Designing a nanobody against endoribonuclease YbeY

Target, endoribonuclease YbeY from the Patescibacteria group: MTDNFEVLNMTKGTLPSVPFEKIKTAILGEKYDLSLVFCGNRKSRELNRTYRDKDYPTNVLSFPLDKKSGEIFINPHVAKREASKFDKNYKNFVGFLFIHGCLHLKGMEHGSTMEKAELKFCKEFGI

Starting nanobody, numbered sequentially along its chain: EVQLVESGGGLVQAGGSLRLSCVASGINSRLYDMAWYRQPPGNERDWVATILVRLTTYADSVKGRFTVSRDNAKNTLYLQMNSLEPEDTATYYCWDEKNKIWGQGTLVTVSS

In silico complex, binder last:
């Protein structure tokens, strides 16, 4: 456990056995200060409304806080509903969402470069 | 049982600064998803600021003047209030969203 990675579960369920710290380190490096927060529909909708001007819950939100820190929110309720749409079980979809969030914090935007990175890291971590 | 105790309020002139503290007891965990609210005299309790783990949000009326922070080693939530205005006069409360608990409040009076 590094000093630069925290996980908070604001929901009633258990966290899936995704290797979050290893993924974070591989994508963002050991010194990047990252918080991963699992939150429900209400908190997810609140954040999405406040920061994205969208009034609905979503599966993942990433917030760069400064050059070497960020916070990622994953909504397990939305993730459970959407996992099969991406041909993944729940655990692997949460892993995918976390990879996706980390790549955004690294400065990547949606497109083929990001998709290639997602495939690479999903393959590396068995996701 | 979780208890929250605010302190640091007092009388300050407009343009001045105060730092409020909210000490939590009865918690063995970090102070996440915490907020500050304020209740002006004769009015309802208004949201001021929230801190999740690292992400902070502020009411428009205090953005750029107030900063929320946390020291988990001391189980303490802080509100740094700069450039205070008479409209900031209120009793300030901390709120623990996880446990649904209010503190007892600390009075801030800003004189013109």
């Amino acid at each position: 456990m590094t000093d630069n990675f925290e996980v908070l579960n604001m929901t009633k369920g258990t966290l899936p056995s995704v290797p979050f710290e290893k993924i974070k380190t591989a994508i963002l490096g050991e010194k990047y200060d990252l918080s991963l927060v699992f939150c429900g529909n209400r908190k997810s909708r609140e954040l999405n409304r406040t920061y994205r001007d969208k009034d609905y819950p979503t599966n993942v939100l990433s917030f760069p806080l400064d050059k070497k820190s960020g916070e990622i929110f994953i909504n397990p309720h939305v993730a459970k509903r959407e996992a099969s749409k991406f041909d993944k079980n729940y655990k692997n979809f949460v892993g995918f969402l976390f990879i996706h969030g980390c790549l955004h914090l690294k400065g990547m935007e949606h497109g083929s470069t990001m998709e290639k990175a997602e495939l690479k890291f999903c393959k590396e971590f068995g996701i | 049982e979780v208890q929250l105790v605010e302190s640091g309020g007092g009388l300050v002139q407009a343009g001045g600064s105060l730092r409020l503290s909210c000490v939590a007891s009865g918690i063995n965990s970090r102070l996440y998803d915490m907020a500050w609210y304020r209740q002006p005299p004769g009015n309802e309790r208004d949201w001021v600021a929230t801190i999740l783990v690292r992400l902070t949000t502020y009411a428009d009326s205090v953005k750029g003047r107030f900063t929320v922070s946390r020291d988990n080693a001391k189980n303490t939530l802080y509100l740094q209030m700069n450039s205070l205005e008479p409209e900031d006069t209120a009793t300030y409360y901390c709120w623990d969203e996880k446990n649904k608990i209010w503190g007892q409040g600390t009075l801030v009076t800003v004189s013109s």

All structures and effects on binding described here come from computational prediction, not laboratory measurement.

1. Q: The binder's CDR2 residue Arg54 touches target Asp33 and Leu65, hydrogen-bonds to Ser35 and makes a backbone hydrogen bond with Glu71. Is complex formation favoured or disfavoured by Arg54Tyr? A: Disfavoured, the model predicts. It cannot place this variant reliably, perhaps because a rigid ring cannot reproduce arginine's polar contacts.

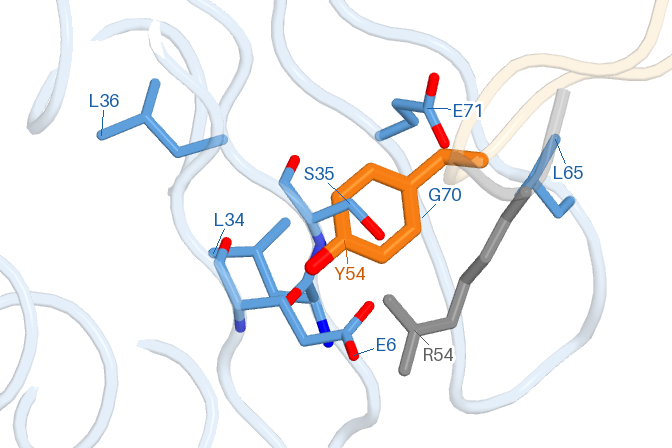
Arg54Tyr overlaid on the earlier pose, with the old side chain gray, the new one orange and target residues, including Ser35, Leu65 and Glu71, blue. The close-ups each come from a single predicted structure, whose polar contacts are dashed; the text counts only contacts that most of the models share.

2. Q: Leu52, in the binder's CDR2, rests against target Phe73. Compared with the current lead, still the starting design, does Leu52Val improve binding? A: Yes, predicted binding improves, and this variant becomes the current lead. Val52 touches target Lys43 as well as Phe73. Binder Arg54 gains a salt bridge and a hydrogen bond with target Asp33, while binder Val53 trades target Leu8 and Ser35 for Glu71. The smaller side chain may let the loop settle better.

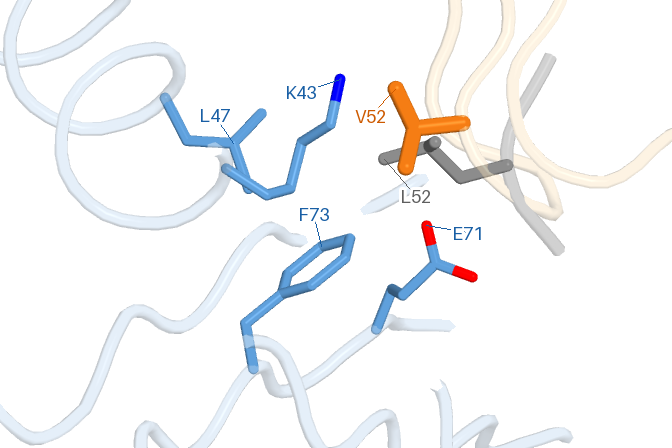
Leu52Val beside target Lys43, Leu47, Glu71 and Phe73.

3. Q: The binder's Leu55, also in CDR2, nestles among target Tyr51, Phe63 and Phe73, with a backbone hydrogen bond to Glu71. Is Leu55Gly predicted to strengthen or weaken binding? A: To weaken it greatly, with no dependable bound arrangement. Glycine probably leaves this aromatic patch uncovered and loosens the loop.

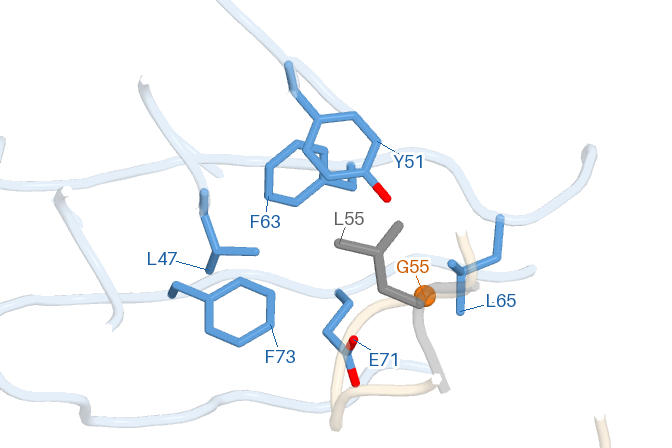
Leu55Gly overlaid on the earlier pose, near target Tyr51, Phe63 and Phe73.

4. Q: Binder Val52 lies against target Lys43 and Phe73. Does Val52Thr impair binding? A: Yes, predicted binding is severely impaired, and the binder's placement becomes uncertain. Threonine has nearly valine's shape, so the likely cost is burying a hydroxyl in greasy surroundings.

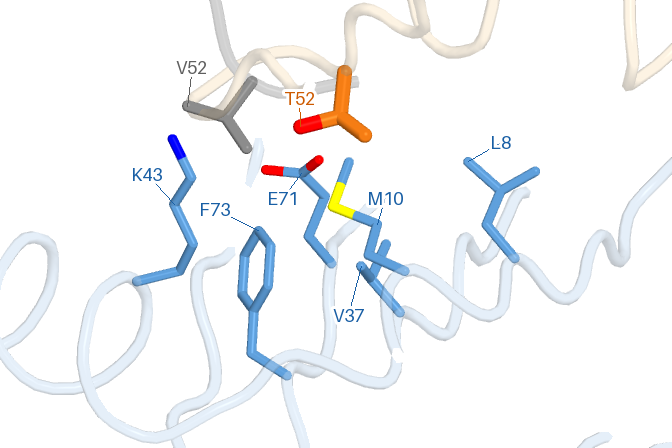
Val52Thr beside target Met10, Lys43 and Phe73.

5. Q: The binder's own Asp33, in CDR1, forms a salt bridge with target Lys43. In what direction, if any, would Asp33Thr move binding? A: Sharply downward in the prediction, with no convincing complex. Neutral threonine cannot replace the charge pair, which suggests that this bridge matters.

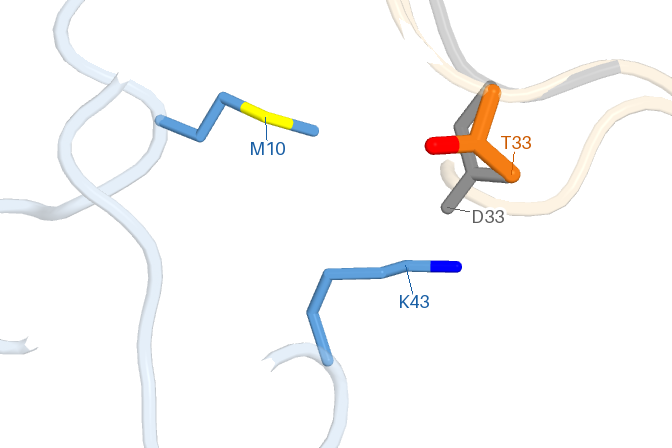
Binder Asp33Thr overlaid on the earlier pose, near target Met10 and Lys43.

6. Q: Binder Arg54 now pairs with target Asp33 while still contacting Ser35, Leu65 and Glu71. Imagine a variant differing from the current lead only by Arg54Tyr. How would its affinity compare? A: Its predicted affinity is much lower, and its position on the target is unresolved. Tyrosine's lack of a positive charge for the salt bridge is a plausible cause.

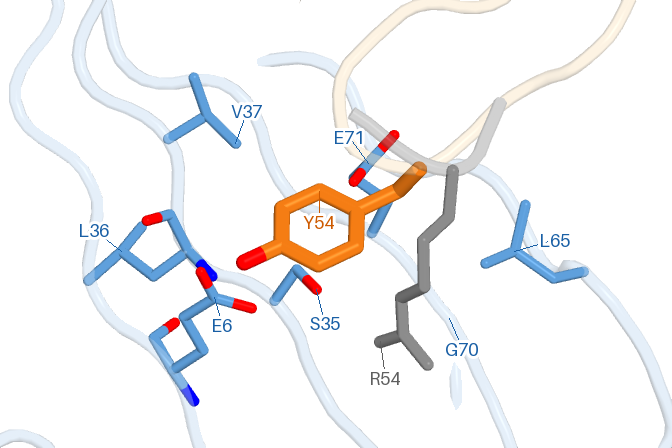
Arg54Tyr overlaid on the earlier pose, near target Ser35, Leu65 and Glu71.

7. Q: Thr56, in the binder's CDR2, only grazes target Tyr51. Is complex formation favoured or disfavoured by Thr56Ile? A: Favoured in the prediction, so Ile56 joins Val52 in the current lead. Isoleucine makes similarly marginal contact with Tyr51, so the contacts do not explain the gain.

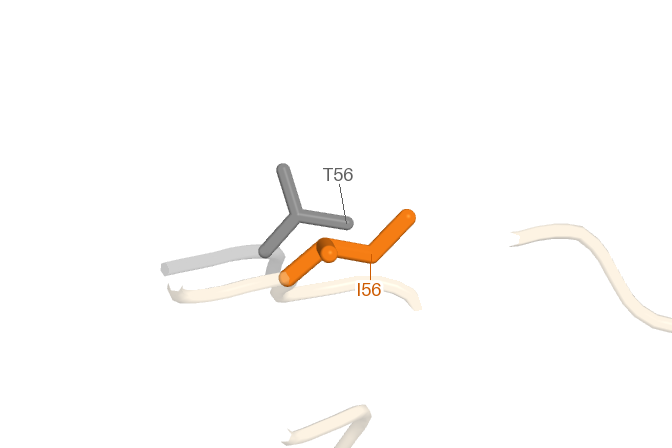
Thr56Ile, with no target residue close enough to be drawn.

8. Q: The binder's next CDR2 residue, Thr57, leans on target Tyr51 and hydrogen-bonds to it. Does Thr57Asn improve on the current lead's binding? A: No, predicted binding is on a par, and Thr57 stays. Asparagine keeps the packing without the hydrogen bond, suggesting that this bond contributes little.

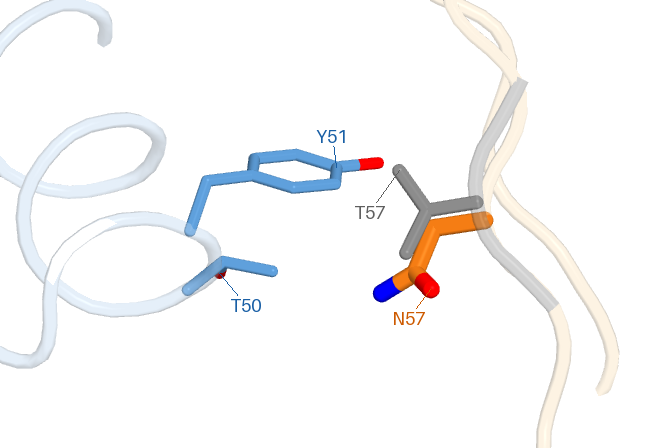
Thr57Asn beside target Thr50 and Tyr51.

9. Q: Glu97, in the binder's CDR3, just brushes target Arg42. Is Glu97Tyr predicted to strengthen or weaken binding? A: To weaken it substantially, leaving no trustworthy docking position. So faint a contact does not explain the drop, though longer-range attraction between glutamate and target Arg42 and Lys43 could contribute.

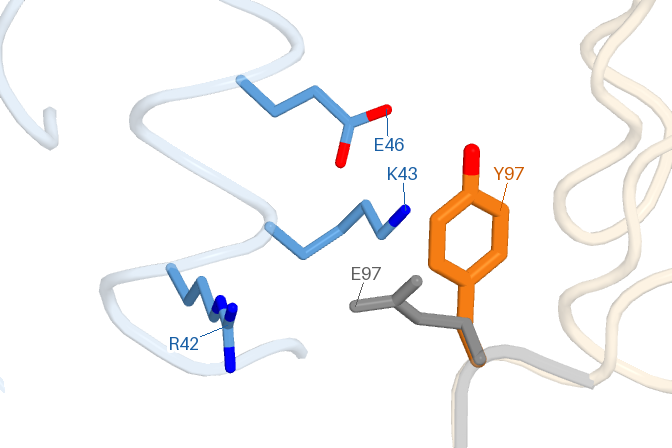
Glu97Tyr overlaid on the earlier pose, near target Arg42, Lys43 and Glu46.

10. Q: Val53, in the binder's CDR2, sits against the target's strand residues Val37 and Glu71. Does Val53Leu impair binding? A: Yes, modelled binding suffers badly. Leucine keeps Val37 and reaches target Glu6, Leu8 and Ser35, but leaves Glu71, and binder Arg54 loses target Leu65. The extra bulk may nudge the loop out of place.

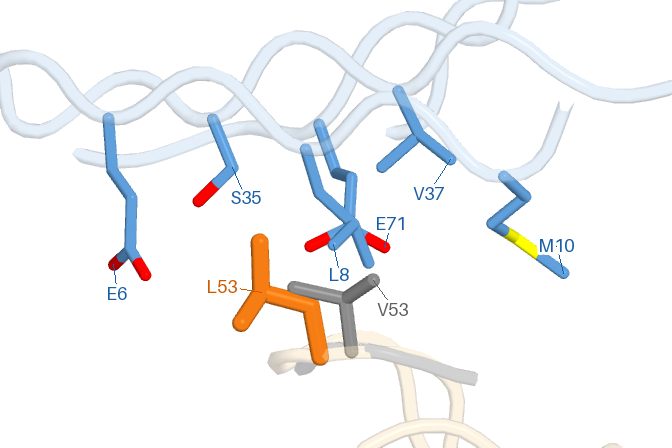
Val53Leu beside target Glu6, Leu8, Ser35, Val37 and Glu71.

11. Q: Binder Leu55 now contacts target Tyr51, Phe63, Leu65 and Phe73, retaining its backbone bond to Glu71. Which way, if any, would Leu55Lys move binding? A: Steeply downward, according to the model, which finds no reliable fit. Burying lysine's charge in this hydrophobic cluster is probably costly.

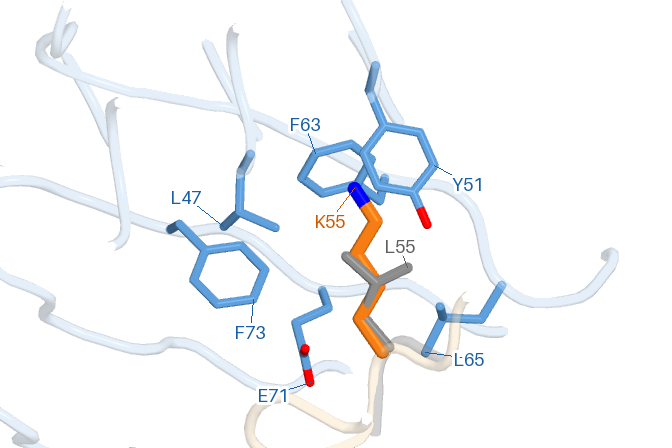
Leu55Lys overlaid on the earlier pose, near target Tyr51, Phe63, Leu65 and Phe73.

12. Q: Tyr32, in the binder's CDR1, lies on target Leu8. Imagine the current lead with Tyr32Leu as its only change. How would its affinity compare? A: Predicted affinity is higher, and the mutation is carried forward. Leu32 touches both Leu8 and Met10 on the target. Binder Arg30 regains the starting design's salt bridge to target Glu6, while binder Asp33 leaves Met10. A more compact, fully nonpolar side chain seems to suit this patch.

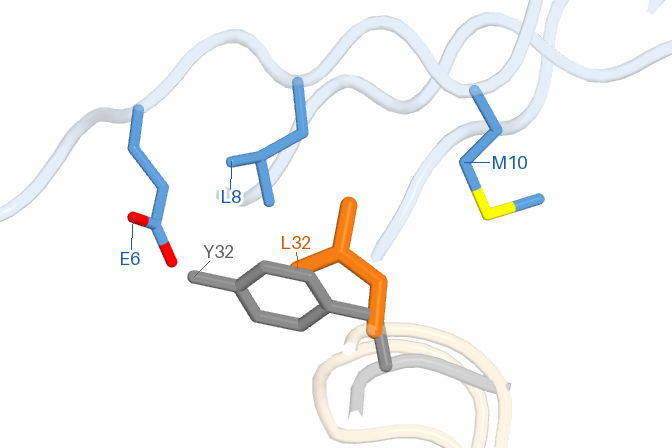
Tyr32Leu beside target Glu6, Leu8 and Met10.

13. Q: With Leu32 in place, binder Glu97 still only skims target Arg42. Is complex formation favoured or disfavoured by Glu97Tyr in this setting? A: Strongly disfavoured in the prediction, again without a credible bound structure. Lost charge or added bulk could be responsible, but the contacts do not settle it.

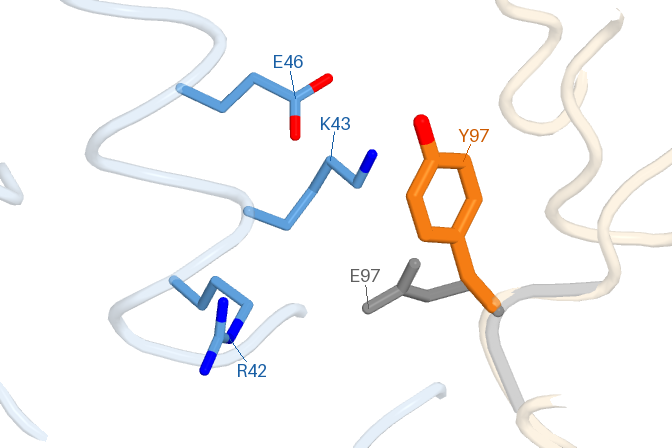
Glu97Tyr overlaid on the earlier pose, beside target Arg42, Lys43 and Glu46.

14. Q: Binder Val52 now meets target Met10, Lys43 and Phe73. Compared with the current lead, does Val52Ile improve binding? A: No, predicted binding declines steeply, although isoleucine keeps those partners and adds target Leu47. Since leucine also trails valine here, the space probably fits only a small side chain comfortably.

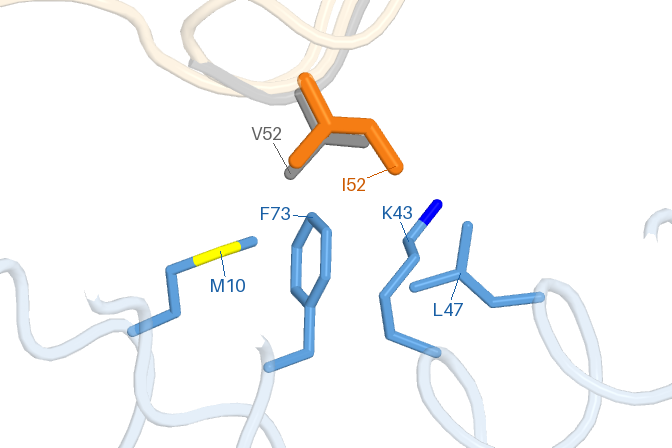
Val52Ile beside target Met10, Lys43, Leu47 and Phe73.

15. Q: Binder Leu55 occupies the cluster of target Tyr51, Phe63, Leu65 and Phe73. Is Leu55Val predicted to strengthen or weaken binding? A: To weaken it greatly. Valine contacts Phe63, Glu71 and Phe73 but misses Tyr51 and Leu65. Despite some new contacts elsewhere, binder Leu32 loses target Leu8 and Met10, and binder Ile56 loses a backbone hydrogen bond that it makes to Tyr51 in the current lead. Valine appears too short to span the cluster.

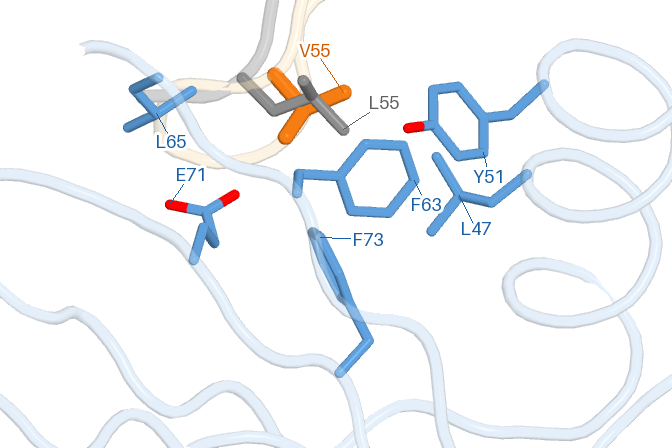
Leu55Val beside target Tyr51, Phe63, Leu65 and Phe73.

16. Q: Arg30, in the binder's CDR1, forms a salt bridge with target Glu6. Does Arg30Gly impair binding? A: Yes, computed binding is heavily impaired. Glycine makes no lasting target contact, and binder Leu32 loses target Leu8 and Met10, although binder Asp33 picks up Met10. The bridge may help hold CDR1 in position, and glycine's flexibility could compound its loss.

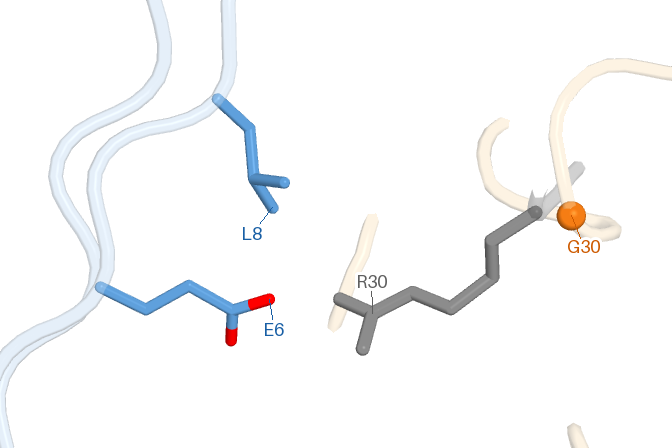
Arg30Gly beside target Glu6 and Leu8.

17. Q: Binder Arg54 still engages target Asp33, Ser35, Leu65 and Glu71. In what direction would Arg54Tyr move binding now that the binder carries Leu32 and Ile56? A: Far downward, the model predicts. Tyrosine keeps only the backbone hydrogen bond to Glu71. Binder Asp33 gains target Met10, but binder Ile56 loses its bond to target Tyr51. Arginine's charge and hydrogen bonding again look hard to replace.

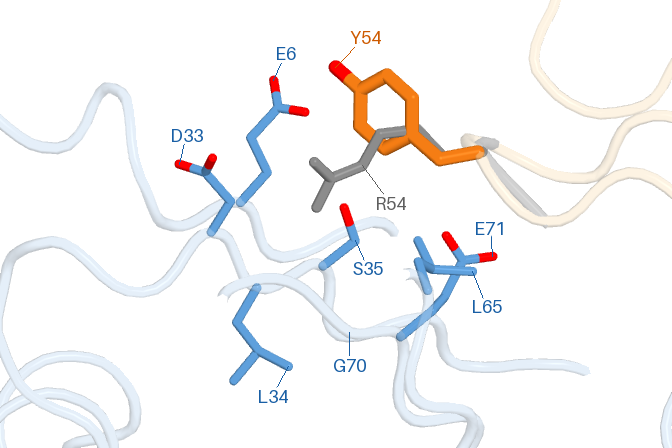
Arg54Tyr beside target Asp33, Ser35, Leu65 and Glu71.

The best design overall combines Tyr32Leu, Leu52Val and Thr56Ile. It is predicted to bind far better than the starting nanobody, and its interface is modelled with confidence.

Final sequence: EVQLVESGGGLVQAGGSLRLSCVASGINSRLLDMAWYRQPPGNERDWVATIVVRLITYADSVKGRFTVSRDNAKNTLYLQMNSLEPEDTATYYCWDEKNKIWGQGTLVTVSS

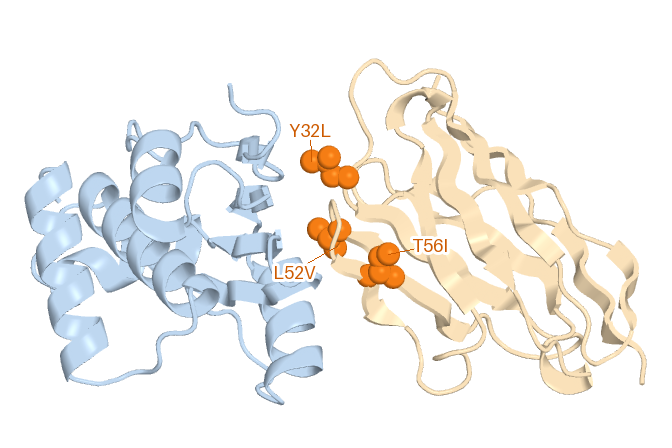
The whole final complex, with the target pale blue, the binder pale orange and the side chains from Tyr32Leu, Leu52Val and Thr56Ile as orange spheres.

What does this target want from a binder? The predictions favour a closely fitted CDR2 at the heart of the interface. Position 55 suits leucine, which spans target Tyr51, Phe63, Leu65 and Phe73, while positions 52 and 53 suit small, nonpolar valines. Arg54 supplies a long, positive side chain for target Asp33 and Ser35. Isoleucine is preferred over threonine at 56 for unclear reasons, and 57 accepts threonine or asparagine.

In CDR1, the predictions favour leucine at 32 against target Leu8 and Met10, flanked by charge pairs: binder Arg30 with target Glu6, and binder Asp33 with target Lys43. They argue against removing those charges, putting tyrosine at 54 or 97, enlarging the valine at 52 or 53, adding a hydroxyl at 52, or placing a shorter side chain or lysine at 55.